The binder covers a surface made of an exposed strand, several loops and a pocket lined with aromatic side chains. This surface belongs to a peptidyl-prolyl cis-trans isomerase, and the binder is a nanobody that reaches it with its CDR loops and part of its framework.

Target sequence: MNGMKVETLKQGSGEESKNGDTVNVHYTGTLEDGTKFDSSVDRNQPFSFTLGAGQVIKGWDLGVLGMKIGEKRKLTIPSDLGYGSTGTPGGPIPPNATLIFEVELLGINN

Starting nanobody: QVQLVETGGGLVQPGGSLRLSCTASGFTVSKNEMTWYRQAPGKQRELVAVINALDGATNYTDSVRGRFTISRDNTKNMVYLQMNSLKPEDTAVYYCNVPLSPSWGQGTQVTVSS

Structure prediction before any mutation:
Amino acid sequence: MNGMKVETLKQGSGEESKNGDTVNVHYTGTLEDGTKFDSSVDRNQPFSFTLGAGQVIKGWDLGVLGMKIGEKRKLTIPSDLGYGSTGTPGGPIPPNATLIFEVELLGINN
Amino acid sequence: QVQLVETGGGLVQPGGSLRLSCTASGFTVSKNEMTWYRQAPGKQRELVAVINALDGATNYTDSVRGRFTISRDNTKNMVYLQMNSLKPEDTAVYYCNVPLSPSWGQGTQVTVSS
């Protein structure tokens, strides 16, 4: 998967998410050393975005595609599909970082 | 191409008000969660305010709750941050974005100083 590892942690059911859908997820992101850099769970606020639109990092557009509601995935995203050699200057992600996400799909277009 | 442009920053005295604007292109603000962040000198960027795509629910970091209001204008594809009762600790560069965005805008500087 383009150097990205995708592991199903929990199966979902129903229709699959597709490009163009507005999807609603919970996620937690960590660096390879376990450092948490972001979590919608910690904010108690699900995150909604348009899948396949390029407004999130490429590893997410690829890794969330095809999820069913209730499904949870672990995404191991190499830097080429994340923030590359730049990282997030001023933010928590260093250059060339591999990102680890657990993502749970909560809804599609609702 | 997704772009976000922040405007409306400036110098203001304590107790003053500013309204920041975020112009989005390449996507529809009403279909995406929109977030204001800020970064003070020497600190990491922090979340300030969120507006949820699906139900329009808002949330705020505790230090701005009751003073700042996030809103959006779907006909103009814009997001706003109304900042009232400004304090020196609100001094920062303010950014609008979505979580996990591949890039950031230049931001808009807010300076609260007597």

All structures here are computed, and every verdict on binding is a prediction drawn from a modeled interface, with nothing measured. Residues are numbered sequentially along each chain, without an antibody numbering scheme. Replacements are always in the binder, and each mutant is made from and compared with the baseline, the best design so far.

## Positions 32, 33 and 102

What does Asn32→Lys + Glu33→Pro + Pro102→Ser do to the starting design? The mutant ranks far worse, and the baseline stays. Originally, binder Asn32 hydrogen-bonds to target Thr50 and Gln55, Glu33 pairs its backbone with that of target Ser48, and Pro102 rests on target Val56. The mutant cannot be placed reliably. Proline lacks a backbone NH and could disrupt the pairing, but no single replacement can be blamed.

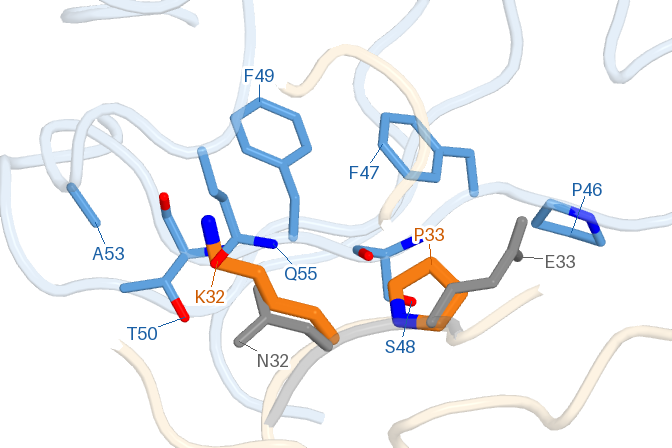
Asn32→Lys + Glu33→Pro laid onto the baseline pose near target Ser48, Thr50 and Gln55, with old side chains gray, new ones orange and target residues blue. In every panel, a dashed line is a polar contact in that particular model; only those that persist from model to model count as bonds in the text.

## Positions 33, 57 and 102

How does Glu33→Asp + Ala57→Arg + Pro102→Arg fare? It outperforms the start in silico and becomes the baseline. Binder Asp33 keeps the backbone pairing with target Ser48 and adds a side-chain hydrogen bond to that backbone. Where alanine had no steady partner, Arg57 hydrogen-bonds to target Asn44 and Gln45. Arg102 reaches target Ile57 as well as Val56. The added polar contacts plausibly help, though the credit belongs to the set.

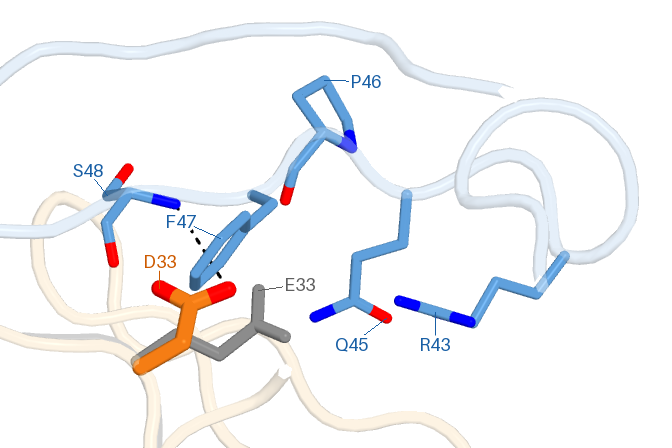
Glu33→Asp beside target Phe47 and Ser48.

## Position 100

Does Leu100→Ile make a difference? Yes, it gives a poorer predicted binder, so leucine stays. Both side chains sit among target Tyr27, Val56, Trp60 and Phe101, but the mutant loses a backbone hydrogen bond to target Tyr83. Isoleucine branches closer to the main chain, which may shift how CDR3 sits in the pocket.

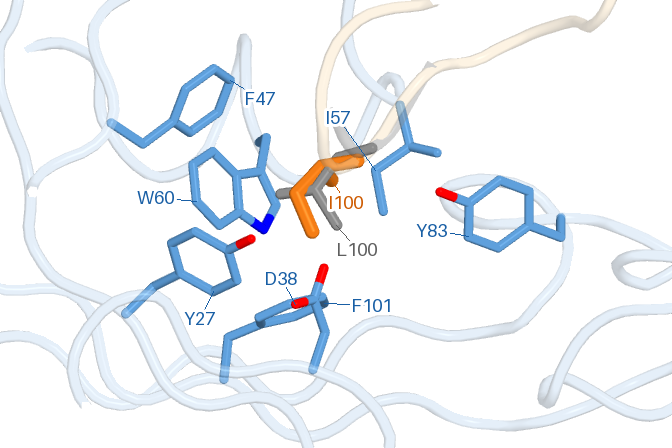
Leu100→Ile among target Tyr27, Trp60, Tyr83 and Phe101.

## Position 101

What follows from Ser101→Lys? The mutant underperforms heavily in silico and is dropped. In the baseline, Ser101 hydrogen-bonds to the backbone of target Gln55. A long, charged side chain may not fit so near the pocket, but with no dependable model of the complex, that remains a guess.

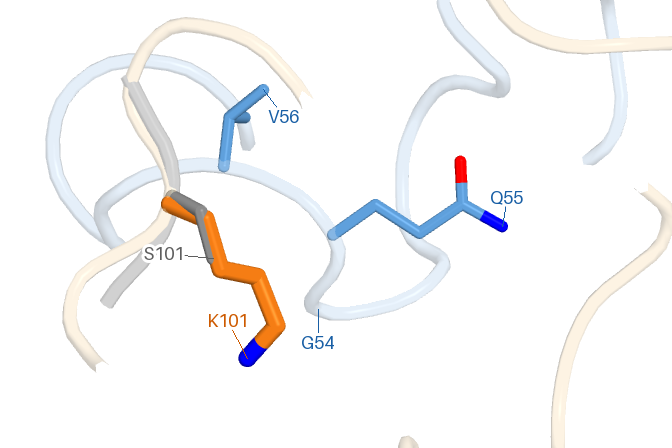
Ser101→Lys with target Gly54, Gln55 and Val56.

## Position 59

Where does Asn59→His rank? It ranks better and is carried forward. Asparagine hydrogen-bonds to the backbone of target Arg43, whereas histidine lies against that residue. Elsewhere, binder Asn52 gains a hydrogen bond to target Ser48, and binder Ser101 loses its bond to target Gln55. The flat ring may offer the arginine a broader surface and help seat CDR2.

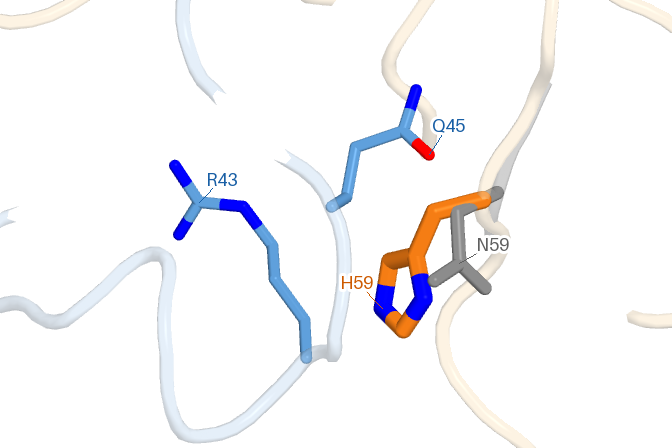
Asn59→His next to target Arg43 and Gln45.

## Position 27

What is the effect of Phe27→Leu? The result is a better predicted binder and the new baseline. Both side chains lean on target Gln55, and binder Leu54 loses contact with target Thr22. These contacts do not explain the gain, though the aromatic ring appears dispensable.

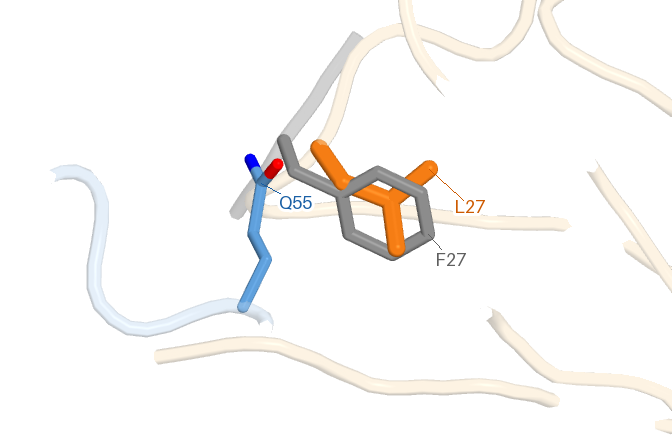
Phe27→Leu beside target Gln55.

## Position 100 again

How does Leu100→Phe compare with the baseline? It underperforms in silico and is not kept. The ring retains leucine's pocket contacts and backbone hydrogen bonds and also touches target Phe47. Farther away, binder Arg45 loses its hydrogen bond to target Pro89. The extra bulk may shift the whole nanobody, so an aromatic pocket need not favor an aromatic occupant.

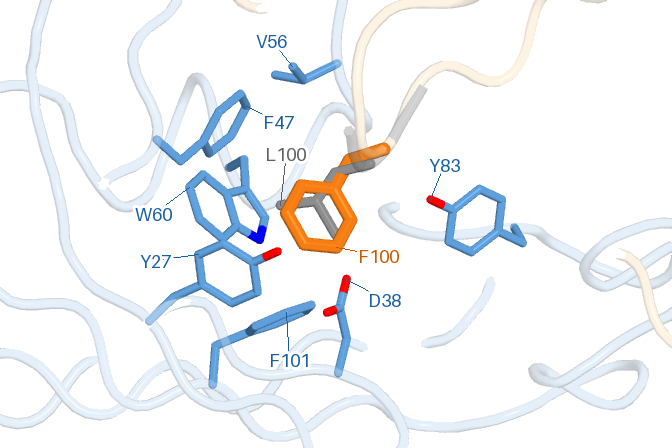
Leu100→Phe among target Tyr27, Phe47, Trp60 and Phe101.

## Position 27 again

What happens with Leu27→Thr? The mutant outperforms the baseline in silico and takes its place. Leucine only rests against target Gln55, while threonine hydrogen-bonds to it, and binder Asn32 now presses against the same glutamine. A small hydroxyl-bearing side chain probably suits this polar amide better than either hydrophobic predecessor.

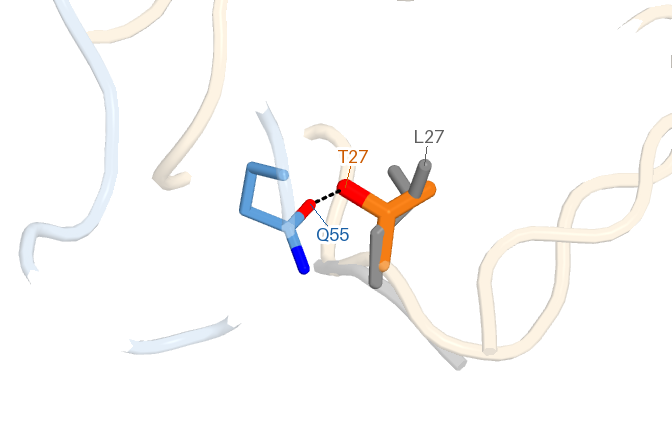
Leu27→Thr next to target Gln55.

## Position 52

How does the design respond to Asn52→Leu? It ranks far worse, so asparagine remains. Asn52 hydrogen-bonds to target Ser48 and to the backbone of target Pro46. Leucine is similar in size, but its side chain cannot form these bonds and settles against target Gln45 instead. Losing this polar link is the likely cost.

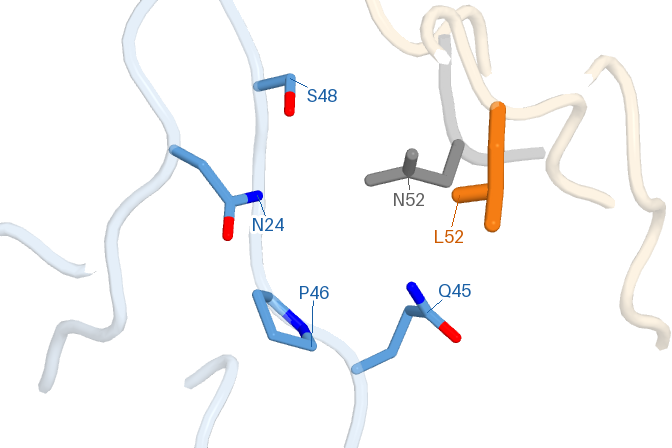
Asn52→Leu near target Gln45, Pro46 and Ser48.

## Back to position 100

What does Leu100→Ile do on the present baseline? It makes a much poorer predicted binder and is set aside. Isoleucine keeps the hydrophobic contacts and adds one with target Ile57, yet the backbone hydrogen bond to target Tyr83 disappears again. Since phenylalanine keeps that bond and also ranks worse, leucine's overall shape probably matters too.

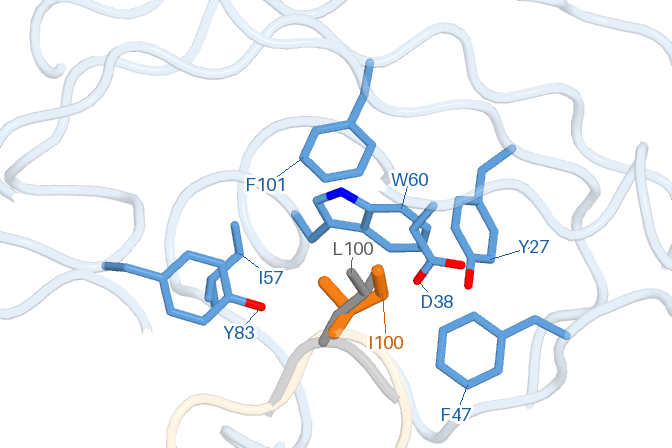
Leu100→Ile with target Phe47, Ile57, Trp60 and Tyr83.

## Positions 32, 33 and 102 again

What comes of Asn32→His + Asp33→Tyr + Arg102→Tyr? This mutant underperforms by a wide margin in silico, leaving the baseline in place. Before the change, binder Asn32 and Asp33 hydrogen-bond along the target strand at Thr50 and Ser48, and Arg102 lies against target Ile57 and Tyr83. Afterward, no trustworthy arrangement emerges. Rings may crowd the strand, but the individual effects cannot be separated.

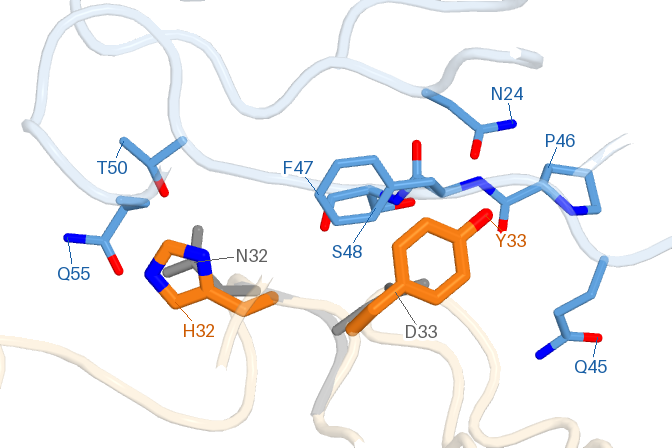
Asn32→His + Asp33→Tyr laid onto the baseline pose near target Phe47, Ser48, Thr50 and Gln55.

## Position 50

Does Val50→Asn move the ranking? It ranks about the same, and valine stays. Valine only grazes target Arg43 and Gln45, and asparagine only grazes the latter. Neither seems engaged enough for its polarity to matter.

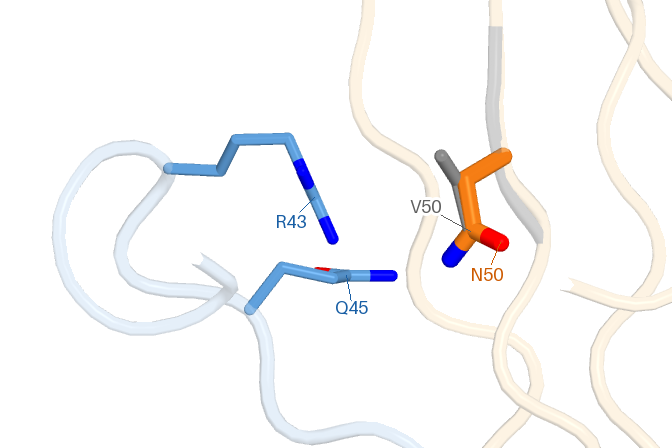
Val50→Asn near target Arg43 and Gln45.

## Position 102

How does Arg102→Leu perform? It is level with the baseline in silico, so arginine is retained. Both side chains lie against target Ile57 and Tyr83. This suggests that arginine contributes through its hydrocarbon stretch, which leucine can mimic, and that its charge adds little.

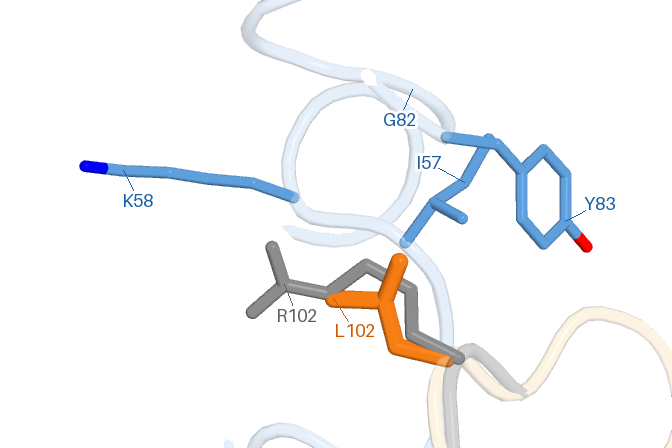
Arg102→Leu beside target Ile57, Lys58 and Tyr83.

## Position 33

What does Asp33→Lys bring? The mutant is a far poorer predicted binder and is discarded. Aspartate fits against target Phe47 and Ser48 and hydrogen-bonds to the serine's backbone, while the lysine mutant has no reliable placement. Lysine is longer, reverses the charge and cannot accept a side-chain hydrogen bond, and any of these differences could be responsible.

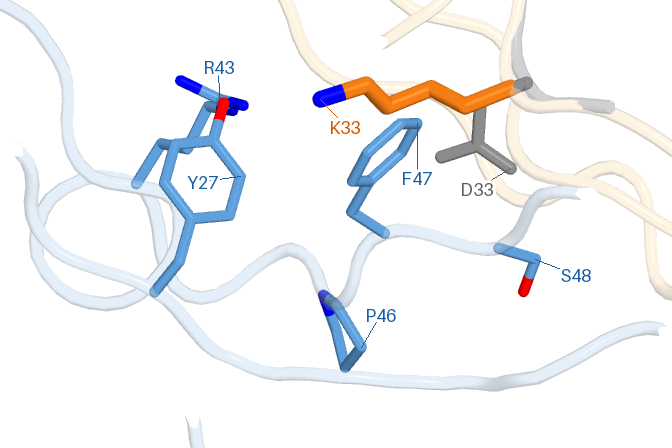
Asp33→Lys laid onto the baseline pose near target Arg43, Phe47 and Ser48.

## Position 98

Where does Val98→Pro leave the design? Its rank is essentially unchanged, and the baseline holds. Valine brushes target Phe47 and Gln55, and proline brushes only the glutamine. The side chain seems to contribute little, and the loop apparently tolerates proline's restricted backbone.

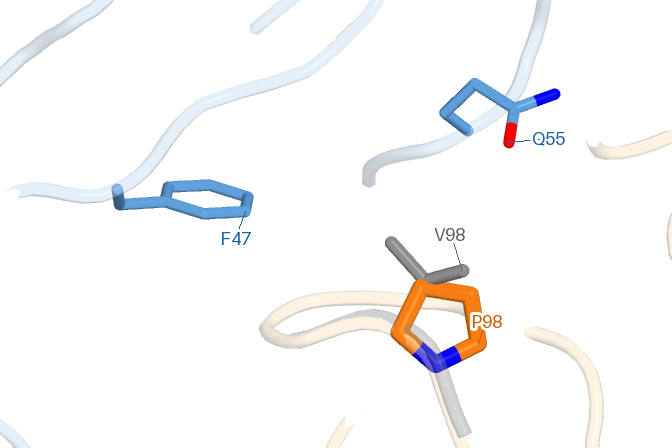
Val98→Pro with target Phe47 and Gln55.

## Position 58

What is the result of Thr58→Gln? Predicted binding is about equal, and threonine is kept. Both residues make only glancing contact with target Gln45, so the longer side chain appears to find no new partner.

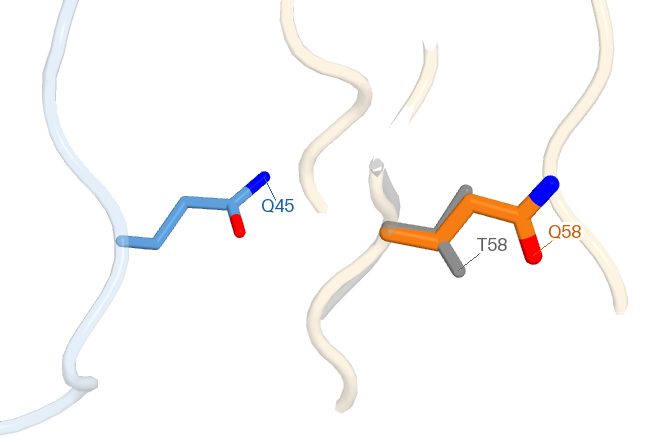
Thr58→Gln near target Gln45.

## Positions 52, 54 and 101

How does Asn52→Phe + Leu54→Pro + Ser101→Asn turn out? It ranks far worse, and none of it is adopted. In the baseline, Asn52 hydrogen-bonds to target Pro46 and Ser48, Leu54 covers target Thr22, Ser48 and Asn109, and binder Ser101 makes only light contact. The mutant's pose is too uncertain to read. Removing Asn52's amide fits the earlier leucine result, but the other replacements may also contribute.

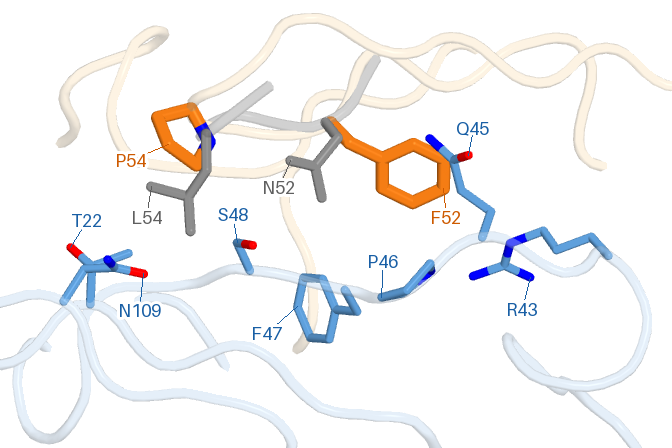
Asn52→Phe + Leu54→Pro laid onto the baseline pose near target Thr22, Pro46, Ser48 and Asn109.

## Position 57

Does Arg57→Lys alter predicted binding? The two designs rank alike, so arginine stays. Lysine loses the side-chain hydrogen bonds to target Asn44 and Gln45 but keeps the bond from its own backbone to that glutamine. Arginine's guanidinium group therefore seems less important than its contacts suggest.

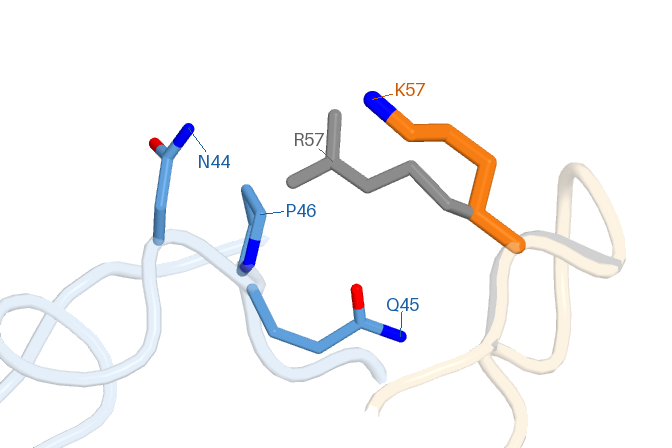
Arg57→Lys beside target Asn44, Gln45 and Pro46.

## Positions 32, 53 and 100

What does Asn32→Tyr + Ala53→Val + Leu100→Met yield? It underperforms sharply in silico and is not carried forward. Tyr32 still touches the strand but lacks asparagine's hydrogen bonds to target Thr50 and Gln55, and binder Gly26 and Thr27 also lose theirs to that glutamine. Val53, like alanine, only skims target Ser48. Met100 keeps its backbone bonds but trades target Tyr27 and Phe47 for Asp38. The lost polar network, the altered pocket fit or both could explain the drop.

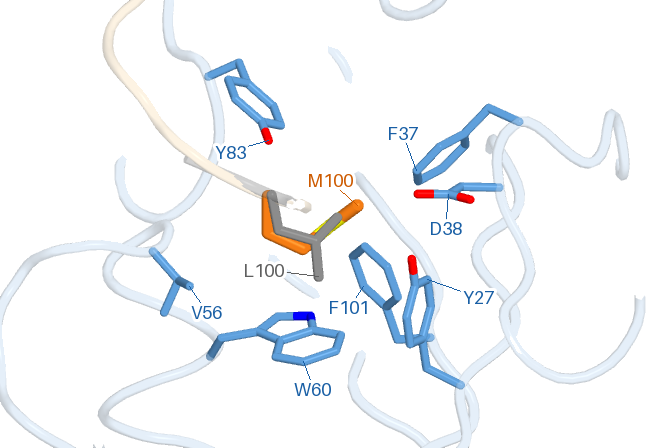
Leu100→Met among target Tyr27, Asp38, Val56, Trp60 and Phe101.

## The resulting design

The best design overall is the baseline established by Leu27→Thr, which ranks far better than the start and has a confidently modeled interface. Relative to the start, it carries Phe27→Thr + Glu33→Asp + Ala57→Arg + Asn59→His + Pro102→Arg.

Final nanobody: QVQLVETGGGLVQPGGSLRLSCTASGTTVSKNDMTWYRQAPGKQRELVAVINALDGRTHYTDSVRGRFTISRDNTKNMVYLQMNSLKPEDTAVYYCNVPLSRSWGQGTQVTVSS

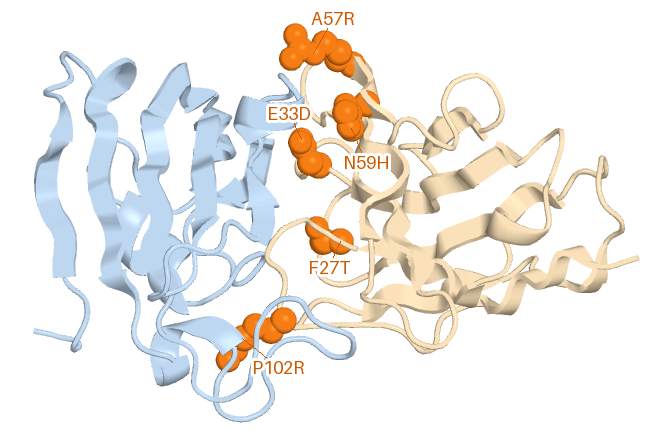
The whole final complex, with the target pale blue, the binder pale orange and side chains that differ from the start as orange spheres.

## What this target wants

In the pocket formed by target Tyr27, Phe47, Val56, Trp60 and Phe101, the predictions favor leucine at binder position 100, with its backbone hydrogen-bonded to target Ile57 and Tyr83. Hydrophobicity alone is insufficient, since isoleucine and phenylalanine both rank worse.

Along target residues Pro46 to Thr50, they favor short polar side chains, namely binder Asn32, Asp33 and Asn52. On either side, they prefer Thr27 as a hydrogen-bonding partner for target Gln55 and His59 against target Arg43. Binder positions 50, 57, 58, 98 and 102 look more permissive, each tolerating the single replacement tried there.

The predictions argue against lysine at binder position 33 or 101 and against a hydrophobic side chain at 52. Larger residues at 32 and proline or tyrosine at 33 also look risky, although that evidence comes only from combined replacements.